The starting design is a 91-residue minibinder that lays its first and third helices against a bacterial DUF3791 domain-containing protein.

Target sequence: MNPSEIQQALAFAAMCVDATAKVEGCSRREMYRRLRDVGLIHGLTSQLDPLHTQSMEYVVEDLLKALHRLESSIN

Starting design: MNFEEIIDDLIEIALDFFEDIFGLSDEIIEKIIRKLEKKGPPKFEKIIEKLSNGDGDEDVLAVALREVISIIVRAVKEVMDDDDDDEEEEQ

The two are predicted to dock like this:
């Protein structure tokens, strides 16, 4: 993966983490940890093209649904 | 809103991401942190001004996040390239 692709992927992931944290009402660091722990950070960085063409609001909504579902399955 | 905390959070997140993906050693992470401490503050201060003037606008936030990440990625690349370049006579 070249540096430009890494920068774009990480920037997108950071925007998603920030937006998701805002909606969920937790800190950015906590949201990052939660997403990382269930494997969603790698999904964000590896699916840049499909997710990048959608609105951030739509991405956040899908991401929170996935997060809550995955966290519930750990119990 | 504490924009300095936003930048600190982004640095921590990015470094954790790079450590995980590239398996960076503690020594490399320390070098990146030192580079960010030397080169970062003037650039981060400009970004904080943009965020403050944007009054929570998502477009302004998105631009600021990209700029912070670009600064971090550049620092990572420079540290990794310096390990290679230091061994060349032409550099």
């Amino acid at each position: 993966m070249n540096p430009s692709e890494i920068q774009q992927a990480l920037a997108f992931a950071a925007m998603c983490v920030d937006a998701t944290a805002k909606v969920e009402g937790c800190s950015r660091r906590e949201m990052y940890r939660r997403l990382r722990d269930v494997g969603l950070i790698h999904g964000l960085t590896s699916q840049l093209d499909p997710l990048h063409t959608q609105s951030m609001e739509y991405v956040v909504e899908d991401l929170l649904k996935a997060l809550h579902r995955l966290e519930s399955s750990i119990n | 809103m504490n924009f300095e905390e936003i930048i600190d959070d982004l640095i921590e997140i990015a470094l954790d991401f790079f450590e995980d993906i590239f398996g960076l050693s503690d020594e490399i992470i320390e070098k990146i942190i030192r580079k960010l401490e030397k080169k970062g503050p003037p650039k981060f201060e400009k970004i904080i001004e943009k965020l403050s003037n944007g009054d929570g606008d998502e477009d302004v936030l998105a631009v600021a996040l990209r700029e912070v990440i670009s600064i971090i990625v550049r620092a990572v690349k420079e540290v990794m390239d310096d390990d290679d370049d230091d061994e060349e006579e032409e550099q």

On the binder's first helix, Asp9, Glu12 and Asp16 form salt bridges with a patch of target arginines: Arg28, Arg29 and Arg36. Binder Ile13 rests on target Tyr32, while binder Phe17 and Phe18 cover target Leu10. From the third helix, Leu65, Ile69, Ser70 and Val73 meet the target between Gln7 and Met15.

All structures and outcomes here are computed, and none has been measured. Each design is made from the parent, meaning the best design so far, and its edits carry forward only if it improves on that parent.

Binder Ile13 rests on target Tyr32, and binder Leu65 on target Met15. In the model, does editing Ile13 to Asn and Leu65 to Val tighten or loosen the complex?

It loosens the modelled complex greatly, leaving no reliable placement for the binder. A polar amide and a shorter side chain may each give up hydrophobic contact, though their effects cannot be separated.

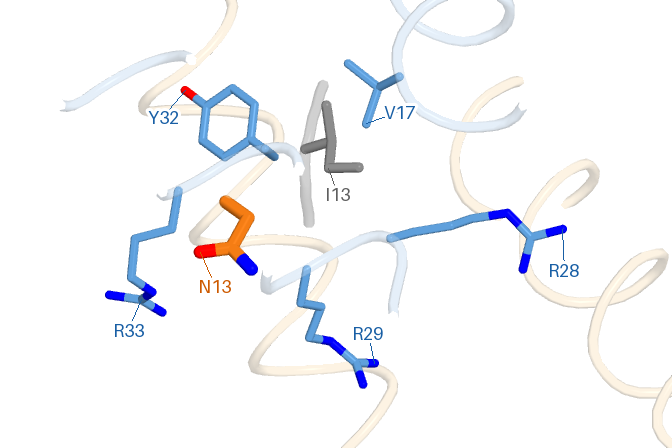
Binder Ile13 to Asn, with the old side chain gray, the new one orange, and target Val17, Arg28, Arg29, Tyr32 and Arg33 blue. Only one of the repeated predictions is pictured each time, with dashes for its possible hydrogen bonds; a bond that most other predictions lack is treated as absent in the text.

Binder Asp8 grazes target Arg29. Binder Asp16 lies against target Tyr32, hydrogen-bonds to it and pairs with target Arg36. Would Asp8 to Arg with Asp16 to Asn make binding worse or better?

Much worse, by prediction, and the binder's position becomes uncertain. Removing negative charge while adding positive charge probably suits the arginine patch poorly.

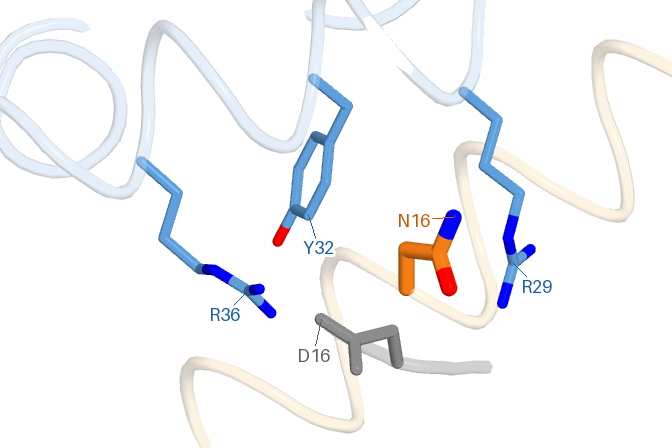
Binder Asp16 to Asn, beside target Arg29, Tyr32 and Arg36.

Binder Asp9 pairs with target Arg28 and Arg29, binder Ile13 meets target Tyr32, and binder Leu61 brushes target Asp18. If we introduce Asp9 to Gln, Ile13 to Pro and Leu61 to Met, should we expect improvement?

No, expect a steep decline, with no convincing complex. Glutamine cannot form salt bridges, and proline lacks the backbone hydrogen that helices use for bonding, so either could be responsible.

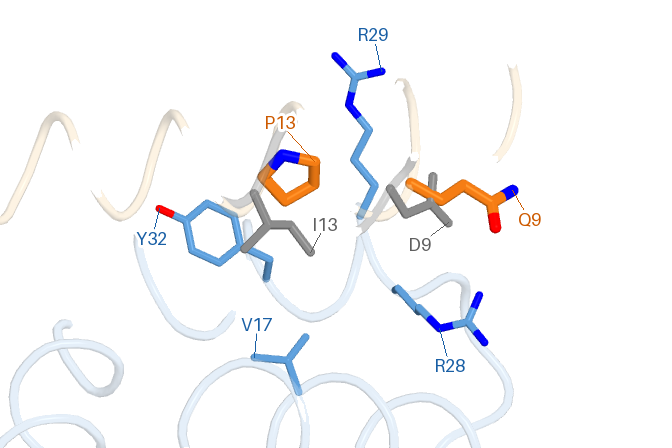
Binder Ile13 to Pro and Asp9 to Gln, with target Val17, Arg28, Arg29 and Tyr32.

Next to binder Ile13 and its contact with target Tyr32, binder Ala14 just reaches target Leu10. Is Ile13 to Tyr with Ala14 to Phe predicted to strengthen or weaken binding?

It is predicted to weaken it sharply, and the new contacts cannot be trusted. Adjacent aromatic rings may be too bulky for this face of the helix.

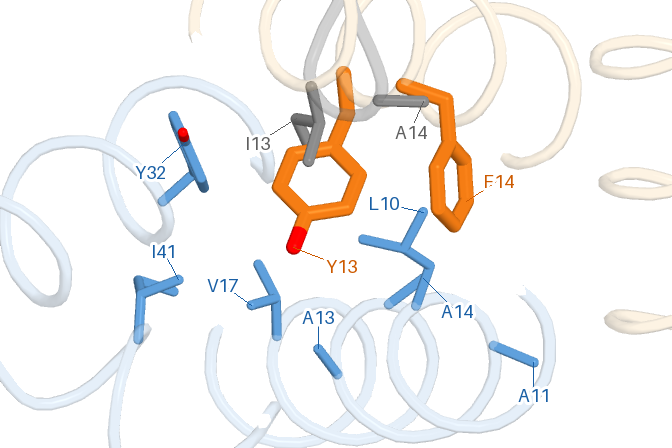
Binder Ile13 to Tyr and Ala14 to Phe, near target Leu10, Ala14, Tyr32 and Ile41.

Binder Glu5 skims target Arg28, and binder Arg66 skims target Gln7, Ala11 and His52. Which word fits predicted binding after Glu5 to Ala and Arg66 to Leu: stronger or weaker?

Weaker, by a wide margin, and the model finds no dependable fit. Such light original contacts do not explain so large a loss.

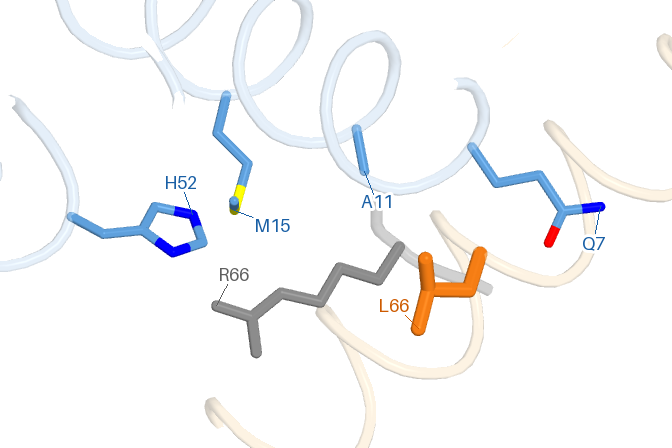
Binder Arg66 to Leu, with target Gln7, Ala11, Met15 and His52.

Binder Ile7 has no consistent target contact, while binder Arg66 lightly meets target Gln7, Ala11 and His52. Do Ile7 to Val and Arg66 to Ile tighten or loosen the modelled complex?

They loosen it severely, leaving its predicted arrangement unresolved. As in the previous design, position 66 turns hydrophobic, which hints that its charge matters, but neither design isolates that edit.

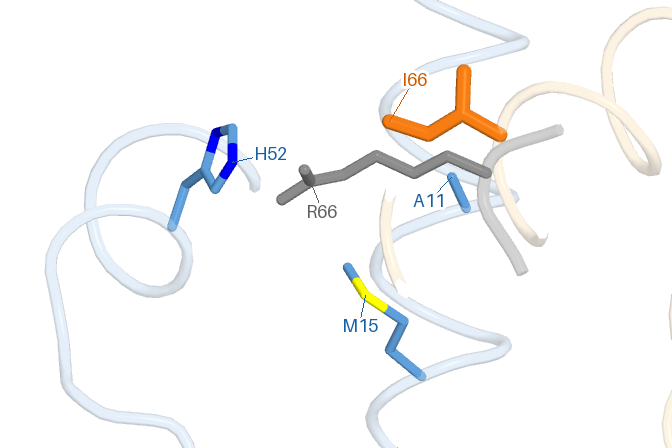
Binder Arg66 to Ile, with target Ala11, Met15 and His52.

Binder Ile6 leans on target Arg28, binder Asp16 engages target Tyr32 and Arg36, and binder Ile21 meets target His42. Would Ile6 to Gln, Asp16 to Ala and Ile21 to Leu make binding worse or better?

Far worse in the model, which cannot place the binder securely. Alanine offers neither a hydrogen bond nor a charge from its side chain, and altered packing on either side may compound the loss.

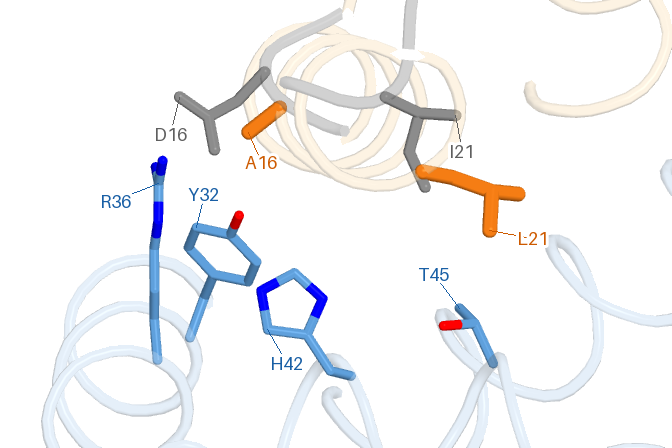
Binder Asp16 to Ala and Ile21 to Leu, with target Tyr32, Arg36, His42 and Thr45.

Binder Asp16 bonds to target Tyr32 and Arg36, while binder Ile21 and Leu65 touch target His42 and Met15 respectively. With Asp16 to Asn, Ile21 to Arg and Leu65 to Thr, should we expect improvement?

No, expect a decline. Asn16 stays against target Tyr32 but loses the hydrogen bond and salt bridge. Arg21 only grazes target Thr45, and Thr65 still meets target Met15. The lost interactions, with little to replace them, are the likely cost.

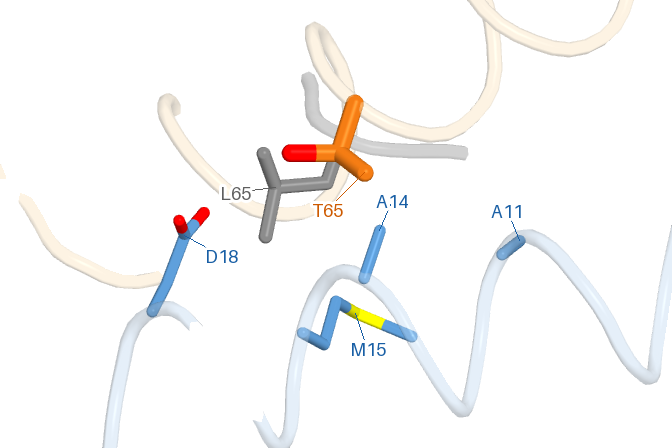
Binder Leu65 to Thr, with target Ala11, Ala14, Met15 and Asp18.

Binder Ile6 contacts target Arg28, binder Ala14 brushes target Leu10, and binder Phe17 sits against target Leu10 and Thr45. Are Ile6 to Glu, Ala14 to Leu and Phe17 to Ala predicted to strengthen or weaken binding?

They are predicted to weaken it greatly, and no clear binding mode emerges. Removing the ring probably leaves a gap that a leucine one turn away cannot fill.

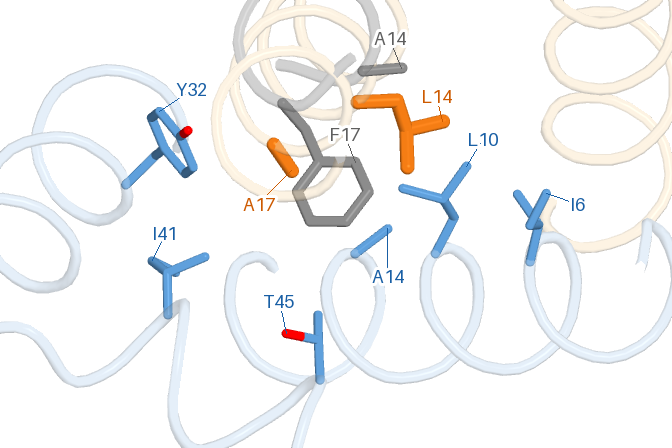
Binder Phe17 to Ala and Ala14 to Leu, near target Leu10, Tyr32, Ile41 and Thr45.

On the binder's third helix, Leu65 touches target Met15 and Ser70 touches target Gln7. After Leu65 to Ile and Ser70 to Ala, is predicted binding stronger or weaker?

Stronger in the model, so this design becomes the parent. Ile65 keeps target Met15 and also reaches target Asp18, while Ala70 has only faint contact with target Gln7. Isoleucine's branching may fit this surface better, and alanine favors a helix more than serine does. Either could contribute.

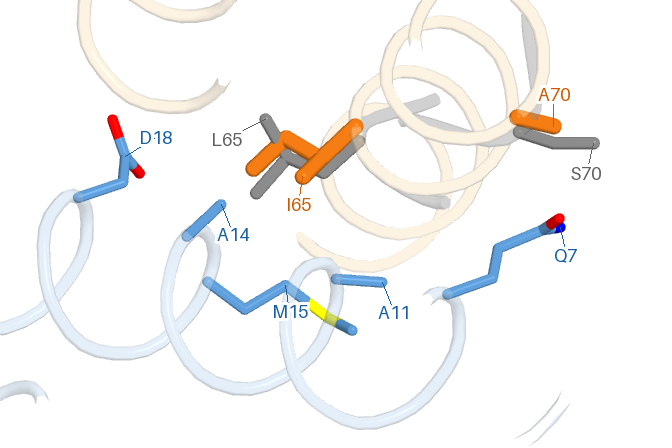
Binder Leu65 to Ile and Ser70 to Ala, with target Gln7, Ala11, Met15 and Asp18.

In this parent, binder Asp16 still engages target Tyr32 and Arg36, and binder Glu58 forms a salt bridge with target Lys22. Do Asp16 to Leu and Glu58 to Asp tighten or loosen the modelled complex?

They loosen it in the model. Leu16 keeps only the packing against target Tyr32, and Asp58, probably too short, loses target Lys22. Binder Asp8 and Asp9 also give up some contact with target Arg29. Binder Asp20 takes over the bonds to target Tyr32 and Arg36, apparently without making up the difference.

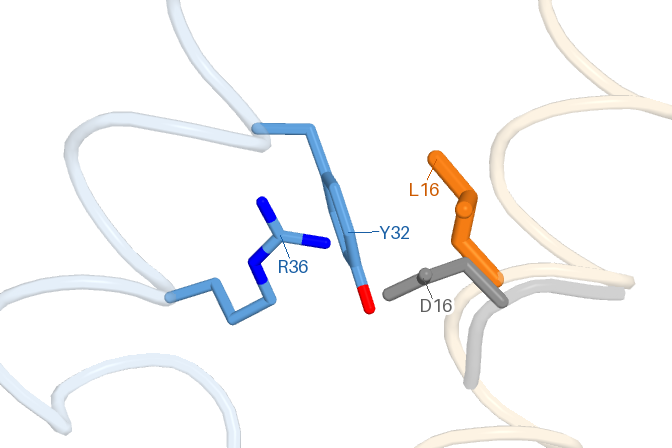
Binder Asp16 to Leu, beside target Tyr32 and Arg36.

Binder Phe18 covers target Ile6 and Leu10, binder Phe22 also meets target Ile6, and binder Ala70 skims target Gln7. Would Phe18 to Arg, Phe22 to Tyr and Ala70 to Asn make binding worse or better?

Much worse, by prediction, with no trustworthy docking. All three edits add polarity, and placing a charged arginine against hydrophobic side chains seems the likeliest problem.

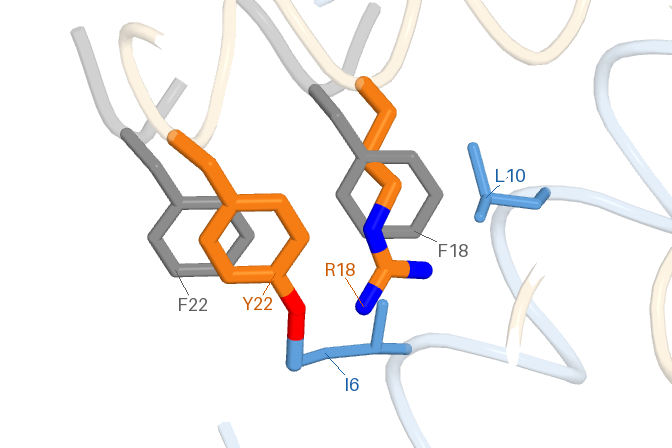
Binder Phe18 to Arg and Phe22 to Tyr, with target Ile6 and Leu10.

Binder Asp9 bridges target Arg28 and Arg29, and binder Phe18 lies on target Ile6 and Leu10. If we introduce Asp9 to Glu and Phe18 to Arg, should we expect improvement?

No, expect a large decline and an ill-defined complex. Glutamate preserves the charge, so suspicion falls again on Arg18, although the longer acid could also fit poorly.

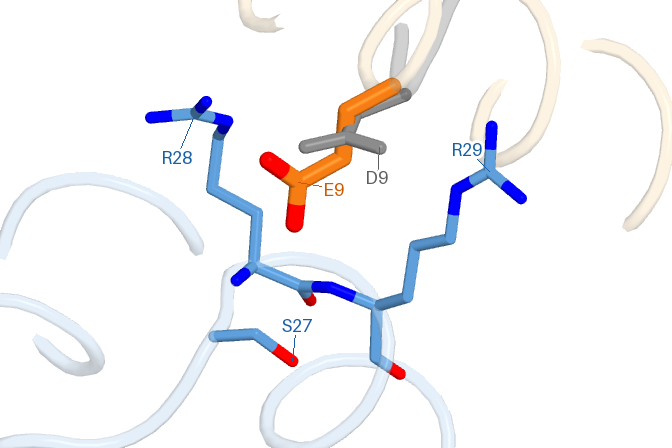
Binder Asp9 to Glu, overlaid on the parent's pose, with target Ser27, Arg28 and Arg29.

Binder Asp16 bonds to target Tyr32 and Arg36, while binder Ala62 just reaches target Met15. Is Asp16 to Ser with Ala62 to Glu predicted to strengthen or weaken binding?

Neither; predicted binding stays about the same, and the parent is kept. Ser16 retains only packing with target Tyr32, and binder Phe22 loses target Ile6. However, binder Asp20 picks up the salt bridge to target Arg36, and Glu62 settles against target Met15. Asp16 is therefore replaceable here, perhaps because these gains compensate.

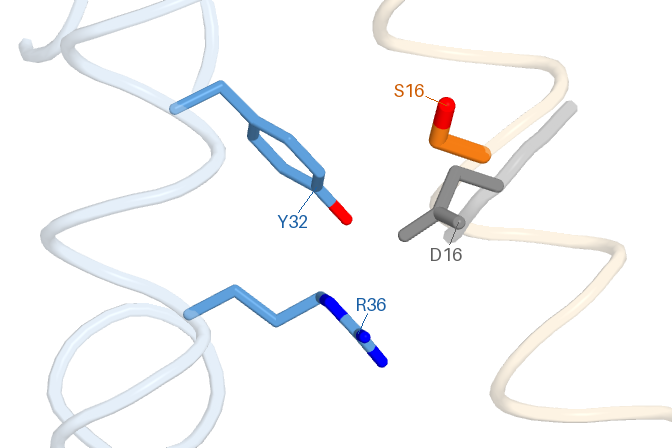
Binder Asp16 to Ser, beside target Tyr32 and Arg36.

Binder Leu10 grazes target Ala14, and binder Leu61 grazes target Asp18. Which describes predicted binding after Leu10 to Met and Leu61 to Met: stronger or weaker?

Neither; it is modelled as about equal, so the parent stays. Met10 makes fuller contact with target Ala14, Met61 remains marginal, and binder Asp8 loses its backbone hydrogen bond to target Arg29. Exchanging similarly sized hydrophobic residues seems to matter little here.

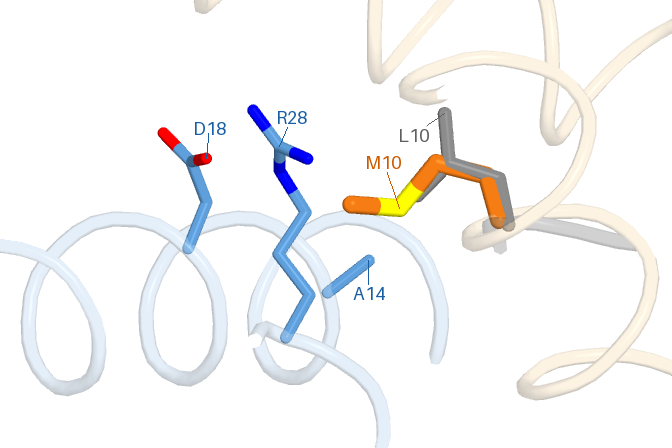
Binder Leu10 to Met, with target Ala14, Asp18 and Arg28.

Binder Ile13 rests on target Tyr32, and binder Phe18 on target Ile6 and Leu10. In the model, do Ile13 to Phe and Phe18 to Ile tighten or loosen the complex?

They loosen the predicted complex greatly. Phe13 keeps target Tyr32 and adds target Leu10, Ala13 and Ala14, but Ile18 loses target Ile6. Binder Asp9 also parts from target Arg28, and binder Asp8 loses its backbone bond to target Arg29. The larger ring may push the helix out of position, so added contacts need not mean a better fit.

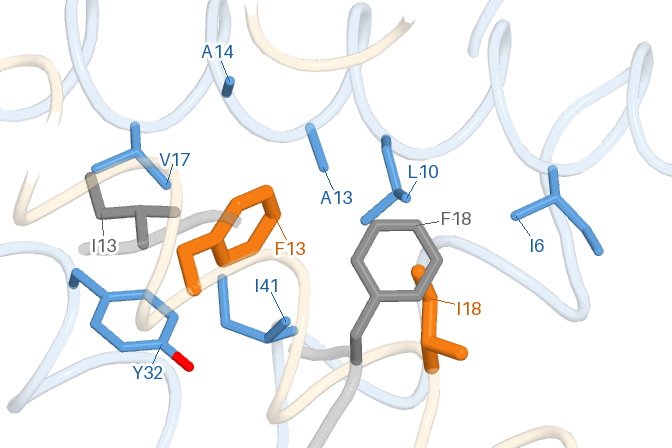
Binder Ile13 to Phe and Phe18 to Ile, near target Ile6, Leu10, Ala13, Ala14 and Tyr32.

Binder Glu12 lies along target Arg29 in a salt bridge. In this parent, binder Ile21 has no lasting target contact and binder Arg66 brushes target Ala11. Would Glu12 to Tyr, Ile21 to Lys and Arg66 to Lys make binding worse or better?

Better, by prediction, and this design becomes the parent. Tyr12 gives up the salt bridge but stays against target Arg29 and hydrogen-bonds to target Arg33. Lys66 meets target Met15, while Lys21 only grazes target Met1. Tyrosine's ring and hydroxyl may suit the arginines, and lysine adds packing while preserving the charge at 66, but no edit can take sole credit.

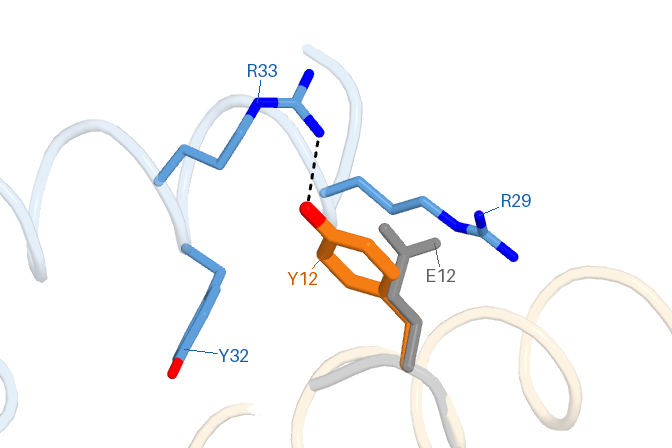
Binder Glu12 to Tyr, with target Arg29, Tyr32 and Arg33.

Binder Asp9 pairs with target Arg28 and Arg29, and binder Asp16 with target Tyr32 and Arg36. Should we expect Asp9 to Gln and Asp16 to Lys to improve the binder?

No, expect a steep decline, with no settled position on the target. Both acids disappear and a positive charge faces the arginines, probably replacing attraction with repulsion.

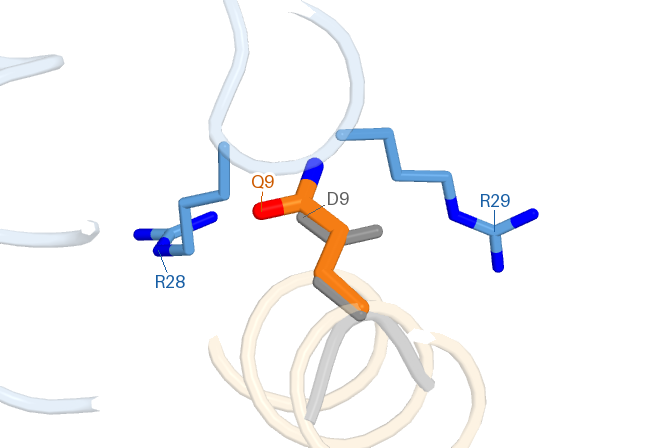
Binder Asp9 to Gln, overlaid on the parent's pose, with target Arg28 and Arg29.

Binder Phe17 contacts target Leu10 and Thr45, and binder Val73 contacts target Gln7. Are Phe17 to Leu and Val73 to Met predicted to strengthen or weaken binding?

They are predicted to weaken it. Leu17 keeps target Leu10 but trades target Thr45 for Tyr32, and Met73 moves to target Pro3 and Ile6. Binder Ile13 gains target Arg28, yet binder Tyr12 loses its bond to target Arg33 and binder Phe18 loses target Ile6. The changed sizes may reseat the binder less favorably.

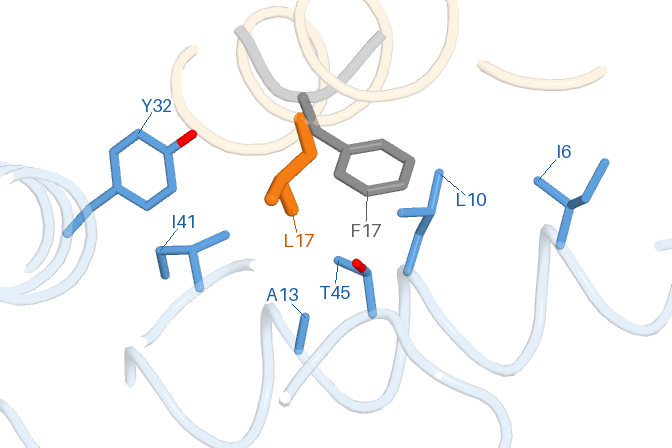
Binder Phe17 to Leu, near target Leu10, Tyr32, Ile41 and Thr45.

The best design overall carries Leu65 to Ile, Ser70 to Ala, Glu12 to Tyr, Ile21 to Lys and Arg66 to Lys. It is predicted to bind far better than the starting design, with a confidently modelled interface.

Final design: MNFEEIIDDLIYIALDFFEDKFGLSDEIIEKIIRKLEKKGPPKFEKIIEKLSNGDGDEDVLAVAIKEVIAIIVRAVKEVMDDDDDDEEEEQ

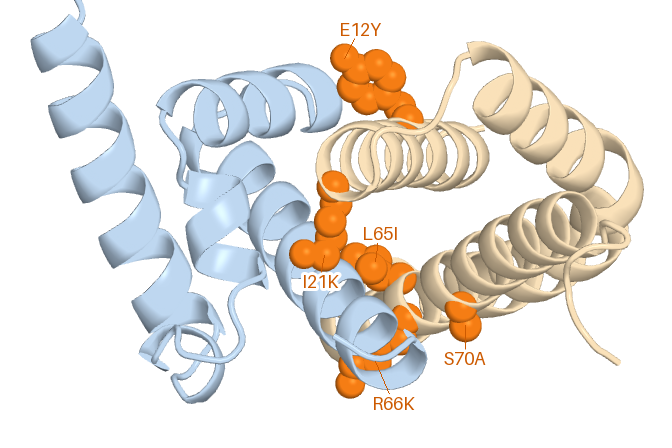
The whole final complex, with the target pale blue, the binder pale orange and side chains that differ from the start as orange spheres.

The predictions favor a binder that serves both the target's arginine patch and its neighboring hydrophobic surface. For the patch, they favor aspartate at binder position 9, facing target Arg28 and Arg29, and an acid within reach of target Arg36. Binder Asp16 supplies that acid, though Asp20 can sometimes stand in. Isoleucines at binder positions 6 and 13 rest on target Arg28 and Tyr32, and tyrosine at 12 appears to suit target Arg29 and Arg33.

For the hydrophobic surface, the predictions favor phenylalanines at binder positions 17, 18 and 22 around target Ile6 and Leu10. On the third helix, they favor branched hydrophobic residues at 65, 69 and 73, a small residue at 70, a long positive side chain at 66, and glutamate at 58 to reach target Lys22.

They disfavor trading the first helix's acids for positive charges, putting arginine at binder position 18, shrinking Phe17, making position 66 hydrophobic, or replacing Ile13 with asparagine, proline or an aromatic residue. Because every design combines edits, each of these preferences remains an inference.